The target was ribosome-binding factor A from Psychromonas ingrahamii.

Target sequence: MAKEYSRTSRVSQQVQKELARILQQEVKDPRIGMVTISGVDVTRDLAYAKVFVTFLTVGDQTNDESLEGLNAAAGYIRRLLGKAMRLRIVPEVRFCFDSTLTEGLRISELVSGAVKADKTKLAASGRTEEDED

Starting antibody Fv, numbered sequentially along each chain: VH: EVQLVESGGGLVQPGRSLRLSCAASGFDLDDYIMNWVRQAPGKGLEWVSGIAGGEGSTSYADSVQGRFTISRDNGKNSLYLQMNSLRAEDTALYFCAKRSGDGGGHYGMDVWGQGTMVTVSS VL: QSELTQPRSVSGSPGQSVTISCTGSSSNIGGGWEVHWYQQHPGKAPKLLISGDSYRASGVPDRFSGSKSGNTASLTISGLQAEDEADYYCQSYDDSLSAKVFGTGTDVTVL

Predicted structure:
């Protein structure tokens, strides 16, 4: 049965917004580069949040090393999230790499702008959703 | 000061229903994630269900999905577990447990009740 | 439901160290989800010892320590004492099951 997550969707958006701010403040090492949050999945009981990220790395730091470092700090980042948010329940946070390489199919307002320009070049990325729940 | 007290356990026949209660004192249930965890005699711990305070909803272990319903009454500061279609394998000591809050940013279950025994037997 | 694997029992003499392993998979411990440890004396409720892999709960002696690497978490009890004789459980979250999962439990005996 498909689940409607209107409450979790709102919490997910808040978590994404606050984490983006926190990560900018906590990622001071220029070798790691920038971290971009592409999505957040929050469990129905709001206990856990899986955060999908991509990195723009510079120097000799790999994406895997950056992800490992980020997850090693996840407990600290979650504490900062709890202080920054007014939500009563703050989930445990874990970061995972967003491995979807063809990001033009990622449905977002930025992507929808690119899709409009893309009608001229047609991102032939007709995506089939295997969310056959 | 901070305390959880379970009640409502007992002996029931298979296929019947039972409702467990967990009274909380010293903290507001609505501020935390609450859990039911059970332990069959001589066995280990098994998570059963969780519920968030505030706007959150519920989660269930596969073994109880569709048969058990977790709920809370903020006015009574109490947590409940409605157990329907009970089976022999549901026989266990049932604990309610509180997930810790923001005291260090780590979320173990820091407060437990003493448990209430449920026996499902003919 | 999936379980985290622990040794059935571990024993040591007073003053020795014992280590309890807790092994999971990439969907739980290996995926970076926190590990918590609980102590349970006979007839008693579980008591939180370690949360967040390595943080001792309030009032827990510093002879208890936790660590995590890869798919495995470890609880070490150094300077073993008679009151440490109990069952010990690890616990994490499994994101493929969307469920909290406990370890199989370890009976610690003080010789």

All structures and binding effects described here were computed, not measured.

## Candidate 1: CDR-H1 and CDR-L3

Heavy-chain Asp31Gln/light-chain Tyr93Met was predicted to bind worse than the starting antibody, which remained the working design. Asp31 had formed a salt bridge with target Arg88, whereas the neutral glutamine only grazed that loop. Tyr93 had packed against target Thr43 and Tyr48, and methionine kept only Tyr48. Either loss could have been responsible.

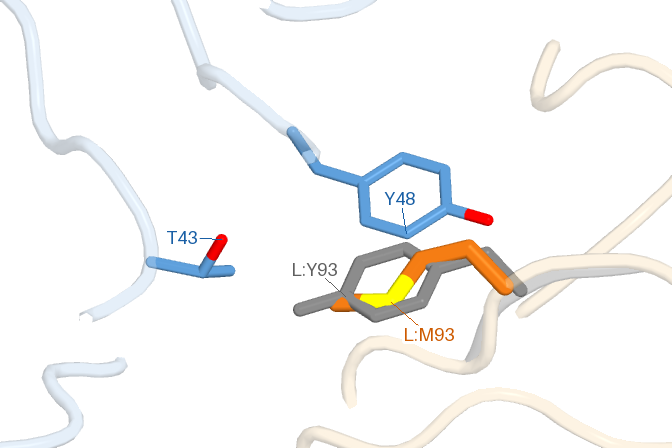
Light-chain Tyr93Met beside target Thr43 and Tyr48, with the old side chain in gray, the new one in orange and target residues in blue. Dashes in these pictures mark polar contacts in a single prediction; only those that persist from model to model count as bonds in the text.

## Candidate 2: CDR-L1 and CDR-L3

Light-chain Gly32Gln/Tyr93Trp was expected to hurt and was dropped. Gly32 had lightly touched target Arg94; glutamine lay against target Asn71 and made a backbone hydrogen bond to Arg78. Tryptophan retained the tyrosine's partners, target Thr43 and Tyr48. Contacts shifted elsewhere, however, and heavy-chain Tyr107 lost its hydrogen bond to the target Val90 backbone, so the added bulk may have disturbed the wider fit.

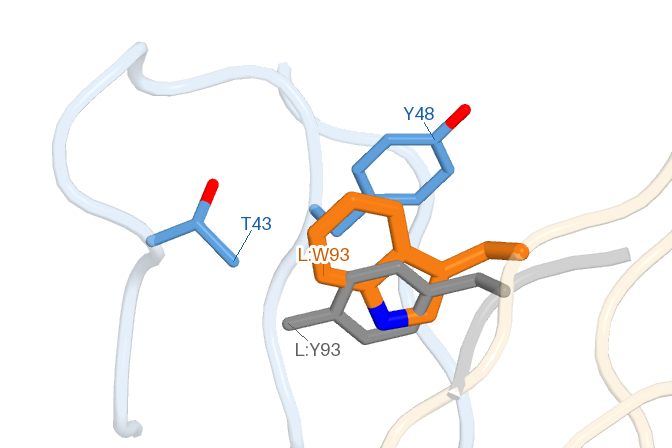
Light-chain Tyr93Trp with target Thr43 and Tyr48.

## Candidate 3: CDR-H3

Heavy-chain His106Tyr was predicted to be harmless, but offered no advantage and was not kept. Both rings only brushed target Arg78, suggesting that this side chain contributed little to the interface.

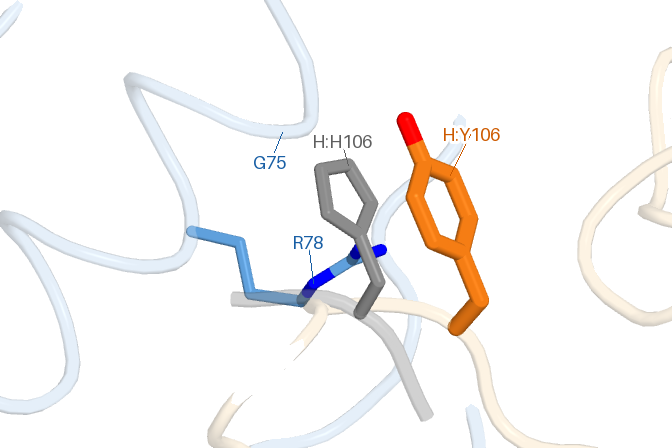
Heavy-chain His106Tyr near target Gly75 and Arg78.

## Candidate 4: CDR-H1 and CDR-L3

With heavy-chain Asp31Tyr/light-chain Tyr93Val, the modelled interaction got much weaker, and the pair was discarded. No reliable pose emerged, so the new contacts could not be read. The mutations removed both a charge paired with target Arg88 and a ring resting on target Thr43 and Tyr48, and their effects could not be separated.

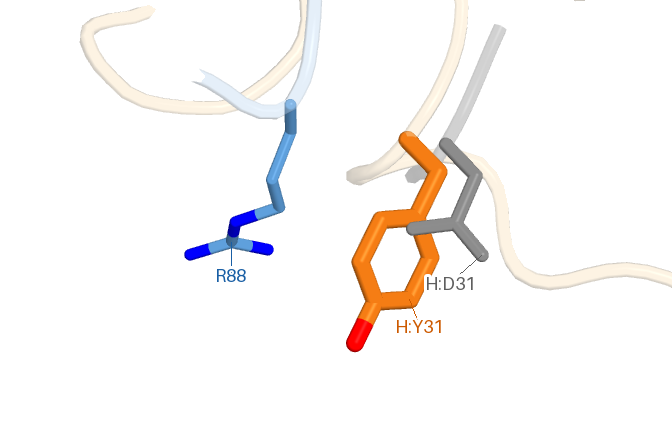
Heavy-chain Asp31Tyr with target Arg88.

## Candidate 5: CDR-H3

Heavy-chain Tyr107Trp left predicted binding about the same, and tyrosine stayed. It had packed against target Arg78, Val90, Pro91 and Glu92 while hydrogen-bonding to the Val90 backbone. Tryptophan lost the packing on Val90 but preserved the rest, including the hydrogen bond, which may explain why the larger ring was tolerated.

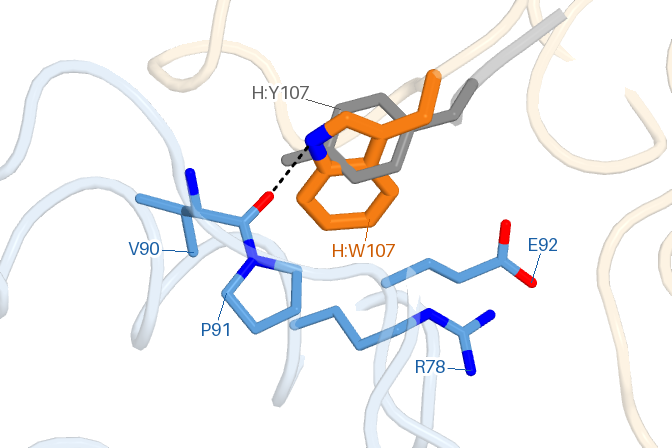
Heavy-chain Tyr107Trp among target Arg78, Val90, Pro91 and Glu92.

## Candidate 6: CDR-L1

Light-chain Trp33Tyr was predicted to be harmful and was rejected. Tryptophan had covered Tyr48, Glu92 and Arg94 on the target's strands. Tyrosine added a hydrogen bond to Arg94 but lost Glu92, and heavy-chain Ala52 and Ser59 stopped packing against target Asp45. The broader indole ring probably suited this surface better.

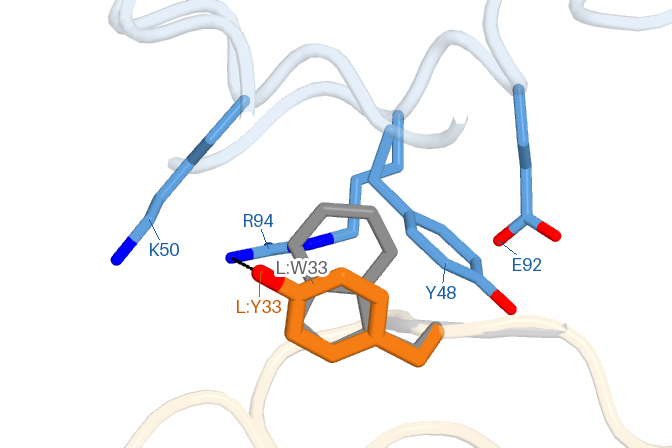
Light-chain Trp33Tyr with target Tyr48, Lys50, Glu92 and Arg94, the old binder superimposed on the new pose.

## Candidate 7: CDR-L1

Light-chain Gly31Ala was expected to help, and it entered the working design. Alanine, like glycine, made only glancing contact with target Arg94, so the contacts did not explain the gain. Alanine restricts backbone motion and may have steadied the loop carrying light-chain Trp33.

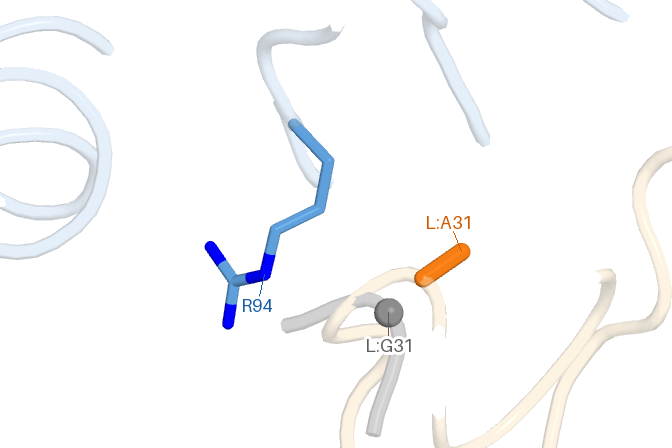
Light-chain Gly31Ala beside target Arg94.

## Candidate 8: CDR-H2

Heavy-chain Gly50Lys was predicted to bind far worse and was discarded. Glycine had scarcely touched target Asp45, while lysine packed against it and formed a salt bridge. Meanwhile, heavy-chain Ser59 lost its hydrogen bond and packing with Asp45, and heavy-chain Ala52 lost target Leu46. Despite its complementary charge, the long side chain apparently crowded its neighbours off this target loop.

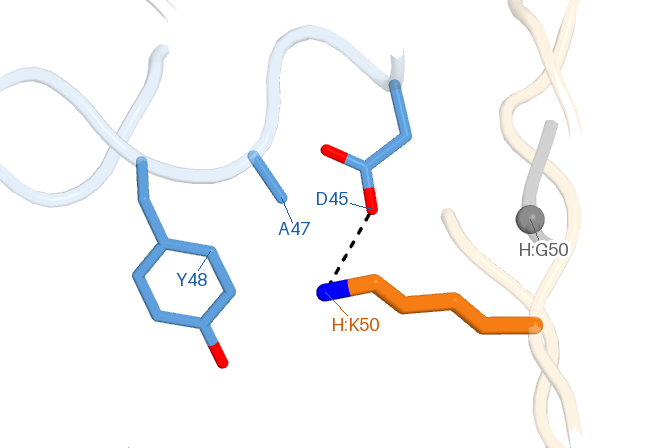
Heavy-chain Gly50Lys with target Asp45, Ala47 and Tyr48.

## Candidate 9: CDR-H3

Heavy-chain Tyr107Trp, now tried with light-chain Ala31 present, weakened the modelled interaction and was dropped. In this working design, tyrosine hydrogen-bonded to target Arg78 and the Val90 backbone. Tryptophan gained packing on target Pro91 but lost those bonds and the packing on Arg78. It had kept the backbone bond in candidate 5, a plausible reason for the different outcomes.

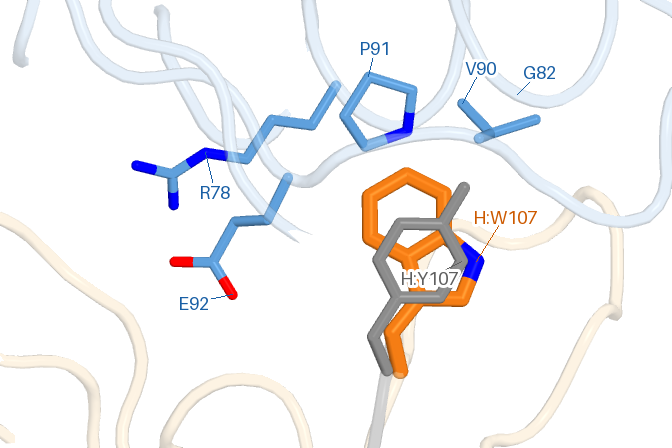
Heavy-chain Tyr107Trp with target Arg78, Gly82, Val90, Pro91 and Glu92, the old binder overlaid on the new pose.

## Candidate 10: CDR-H3

Heavy-chain Asp102Val was expected neither to help nor to hurt, and was not adopted. A salt bridge with target Arg78 gave way to hydrophobic packing against target Val90. Either the bridge mattered little or the new contact made up for it.

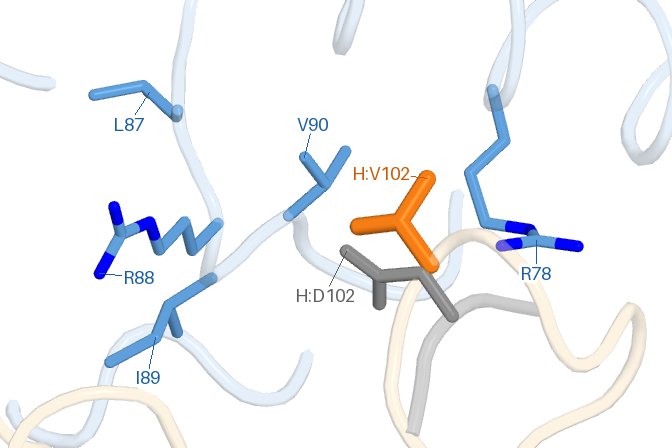
Heavy-chain Asp102Val near target Arg78 and Leu87 through Val90.

## Candidate 11: CDR-L1

Predicted binding was essentially unchanged by light-chain Ala31Tyr, so alanine stayed. Where alanine had only skimmed target Arg94, tyrosine packed against target Lys50, Arg94 and Cys96 and made a backbone hydrogen bond to Arg94. Light-chain Asp95 lost its salt bridge with Lys50, perhaps offsetting the gain. The position had room for a ring, but filling it brought no clear benefit.

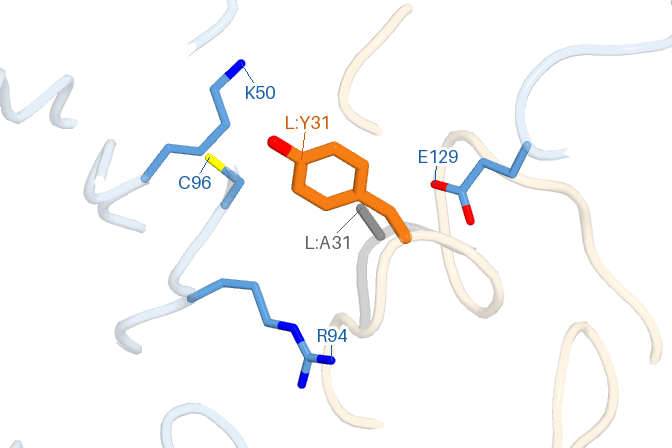
Light-chain Ala31Tyr with target Lys50, Arg94, Cys96 and Glu129.

## Candidate 12: CDR-H2 and CDR-L1

Heavy-chain Gly50Arg/light-chain Ala31Lys was predicted to be very harmful and was rejected. The small original residues had sat near target Asp45 and Arg94, respectively, and the mutant could not be placed with confidence. Crowding at heavy-chain position 50 would agree with candidate 8, although repulsion between the new lysine and Arg94 might also have contributed.

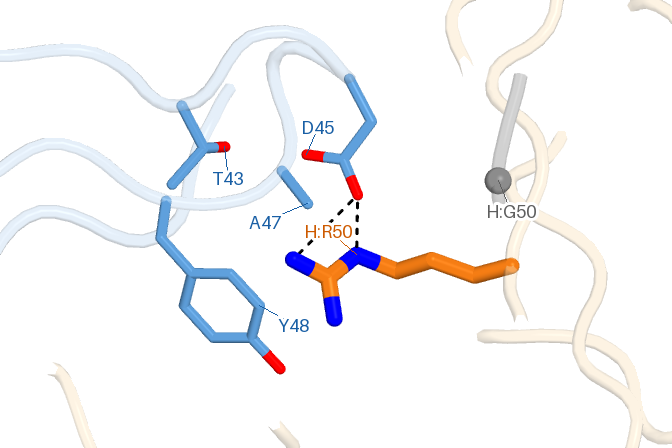
Heavy-chain Gly50Arg with target Thr43, Asp45, Ala47 and Tyr48.

## Candidate 13: CDR-H3

Heavy-chain Asp102Phe was expected to hurt and was not kept. Phenylalanine gave up the salt bridge with target Arg78 for a marginal contact with target Arg88, and heavy-chain Arg99 lost its hydrogen bond to the target Ala47 backbone. Unlike valine, the large ring seemed to find no compensating packing.

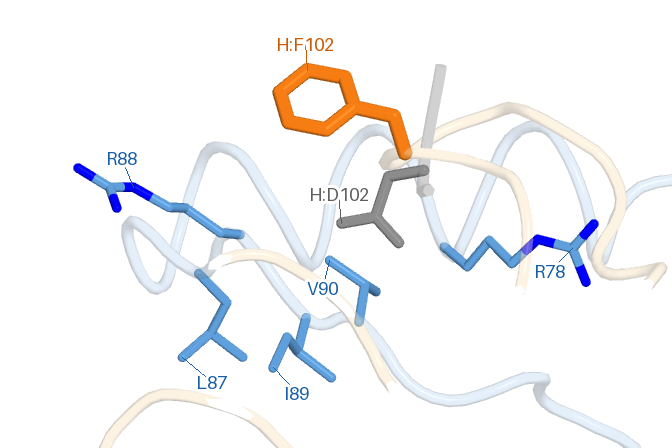
Heavy-chain Asp102Phe near target Arg78 and Leu87 through Val90.

## Candidate 14: CDR-H3 and CDR-L1

With heavy-chain Tyr107Lys/light-chain Glu34Leu, the modelled interaction got stronger, and both mutations joined the working design. Glu34 had held its negative charge close to target Glu92. Leucine removed that charge, kept the packing and backbone hydrogen bond with Glu92, and also lay against target Arg78. Lys107 gave up much of the tyrosine's contact surface but retained the hydrogen bond to the target Val90 backbone and still rested on Glu92. A more favorable charge environment around Glu92 was a likely explanation, though neither mutation was tested alone.

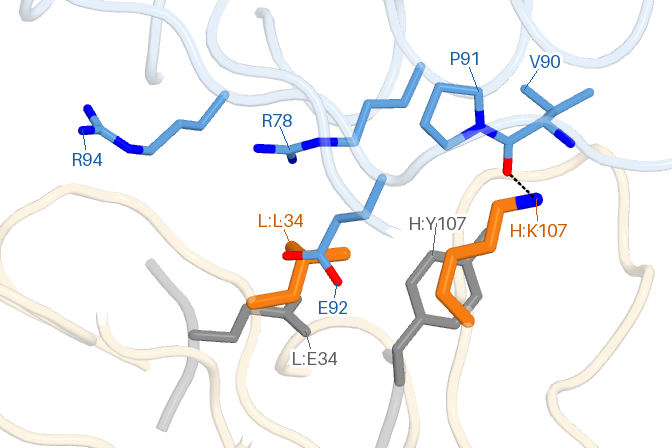
Heavy-chain Tyr107Lys/light-chain Glu34Leu with target Arg78, Val90, Pro91, Glu92 and Arg94.

## Candidate 15: CDR-H1

Heavy-chain Leu29Ile was predicted to be harmless but no better, and leucine stayed. Neither isomer made sustained contact with the target. Indirect changes may have balanced out: heavy-chain Asp30 lost a salt bridge with target Arg88, while light-chain Gly32 gained a backbone hydrogen bond to target Arg78.

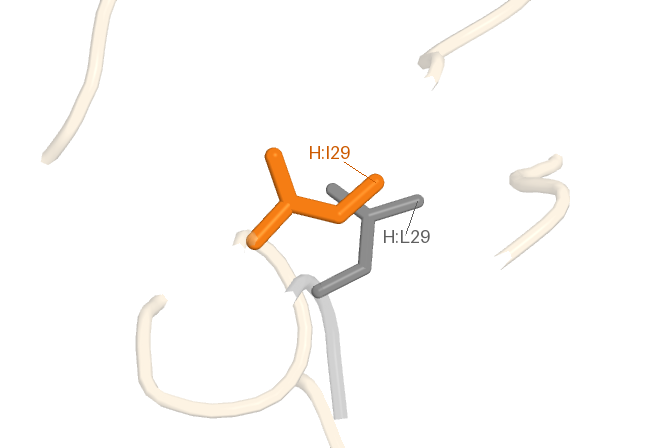
Heavy-chain Leu29Ile, with no target residue near enough to draw.

## Candidate 16: CDR-H2

The heavy-chain Ser57His candidate was predicted to bind worse and was dropped. Both residues packed against target Glu4 and Arg44, but histidine exchanged serine's hydrogen bond to the Arg44 backbone for one to Glu4. The smaller serine may have fitted more closely against the Arg44 loop.

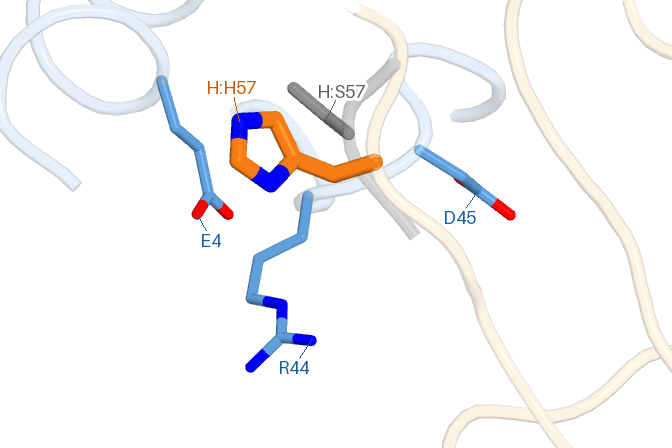
Heavy-chain Ser57His with target Glu4, Arg44 and Asp45.

## Candidate 17: CDR-L3

Light-chain Asp95Gly was expected to hurt badly and was discarded. Aspartate had formed a salt bridge with target Arg94 in the working design, and the glycine variant yielded no trustworthy pose. Loss of the charge, a more flexible loop, or both could have been the cause.

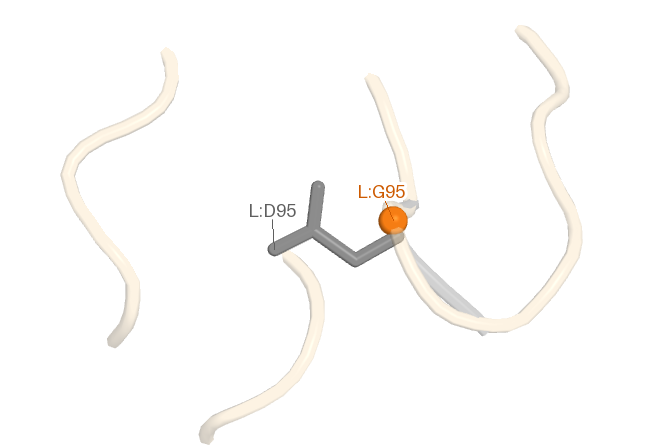
Light-chain Asp95Gly, with the old binder superimposed on the new pose and no target residue close enough to show.

## Candidate 18: CDR-H3

Heavy-chain Gly104Asp/Lys107Tyr left the modelled interaction about as strong as before and was not adopted. Position 104 stayed at the fringe, near target Arg79. The restored tyrosine hydrogen-bonded to the backbone of target Pro91 instead of Val90, and packed against Pro91 and Glu92. This hinted that light-chain Leu34 had mattered more than the lysine in candidate 14, although the accompanying Asp104 left that uncertain.

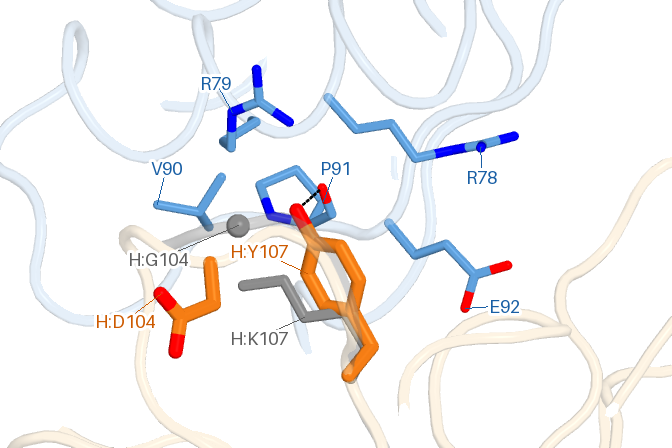
Heavy-chain Gly104Asp/Lys107Tyr with target Arg78, Arg79, Val90, Pro91 and Glu92.

## Candidate 19: CDR-H2

Heavy-chain Ile51Thr was predicted to be helpful and was carried forward. Neither residue touched the target consistently. Nearby, heavy-chain Gly56 gained a backbone hydrogen bond to target Arg44 as heavy-chain Ser57 lost its bond there, and heavy-chain Ala52 stopped packing against target Asp45. Light-chain Gly32 also gained a backbone hydrogen bond to target Arg78. The smaller, polar threonine may have let CDR-H2 settle differently, but no direct contact explained the gain.

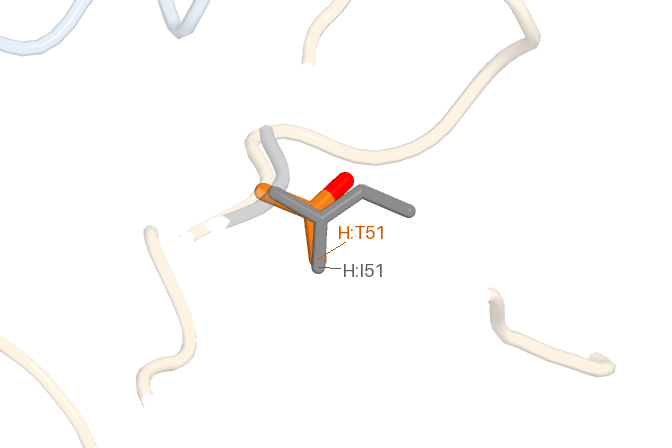
Heavy-chain Ile51Thr, with no target residue within drawing range.

## The final design

Candidate 19 was the best design overall, combining heavy-chain Ile51Thr/Tyr107Lys with light-chain Gly31Ala/Glu34Leu. It was predicted to bind far better than the starting antibody, and its interface was modelled with confidence.

Final sequence: VH: EVQLVESGGGLVQPGRSLRLSCAASGFDLDDYIMNWVRQAPGKGLEWVSGTAGGEGSTSYADSVQGRFTISRDNGKNSLYLQMNSLRAEDTALYFCAKRSGDGGGHKGMDVWGQGTMVTVSS VL: QSELTQPRSVSGSPGQSVTISCTGSSSNIGAGWLVHWYQQHPGKAPKLLISGDSYRASGVPDRFSGSKSGNTASLTISGLQAEDEADYYCQSYDDSLSAKVFGTGTDVTVL

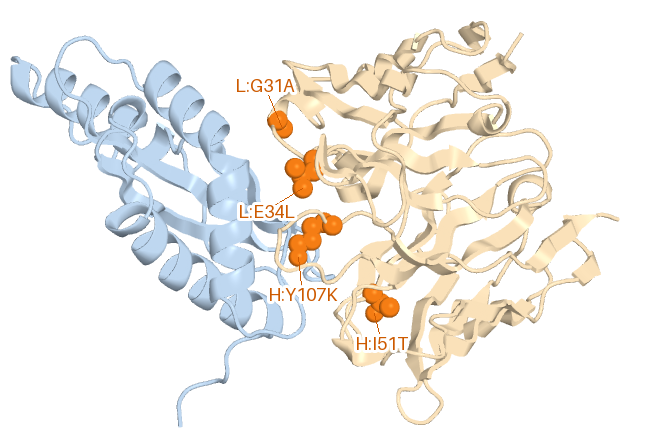
The whole final complex, with the target in pale blue, the binder in pale orange and side chains that differ from the start as orange spheres.

## What the predictions favored

On the target's strands, the predictions favored aromatic packing from the light chain: Trp33 across target Tyr48, Lys50, Glu92 and Arg94, and Tyr93 against target Tyr48. Every replacement of Tyr93 fared worse, though always alongside another mutation. Light-chain position 31 did better with alanine than glycine, and an uncharged leucine at light-chain position 34 appeared to suit the space beside target Glu92.

Target arginines were met by acidic side chains, with light-chain Asp95 at Arg94 and heavy-chain Asp30 and Asp31 at Arg88. The target's loops took hydrogen-bond donors from the heavy chain: Ser59 for target Asp45, Arg99 for the target Ala47 and Val90 backbones, and lysine or tyrosine at position 107 for the target backbone at Val90 or Pro91. Threonine at heavy-chain position 51 seemed to help indirectly.

The predictions argued against long basic residues at heavy-chain position 50, histidine at heavy-chain 57, phenylalanine at heavy-chain 102, a smaller ring at light-chain 33 and glycine at light-chain 95. Tryptophan at heavy-chain 107 was neutral at best. Overall, they favored compatible charges and modest changes within the loops over added bulk.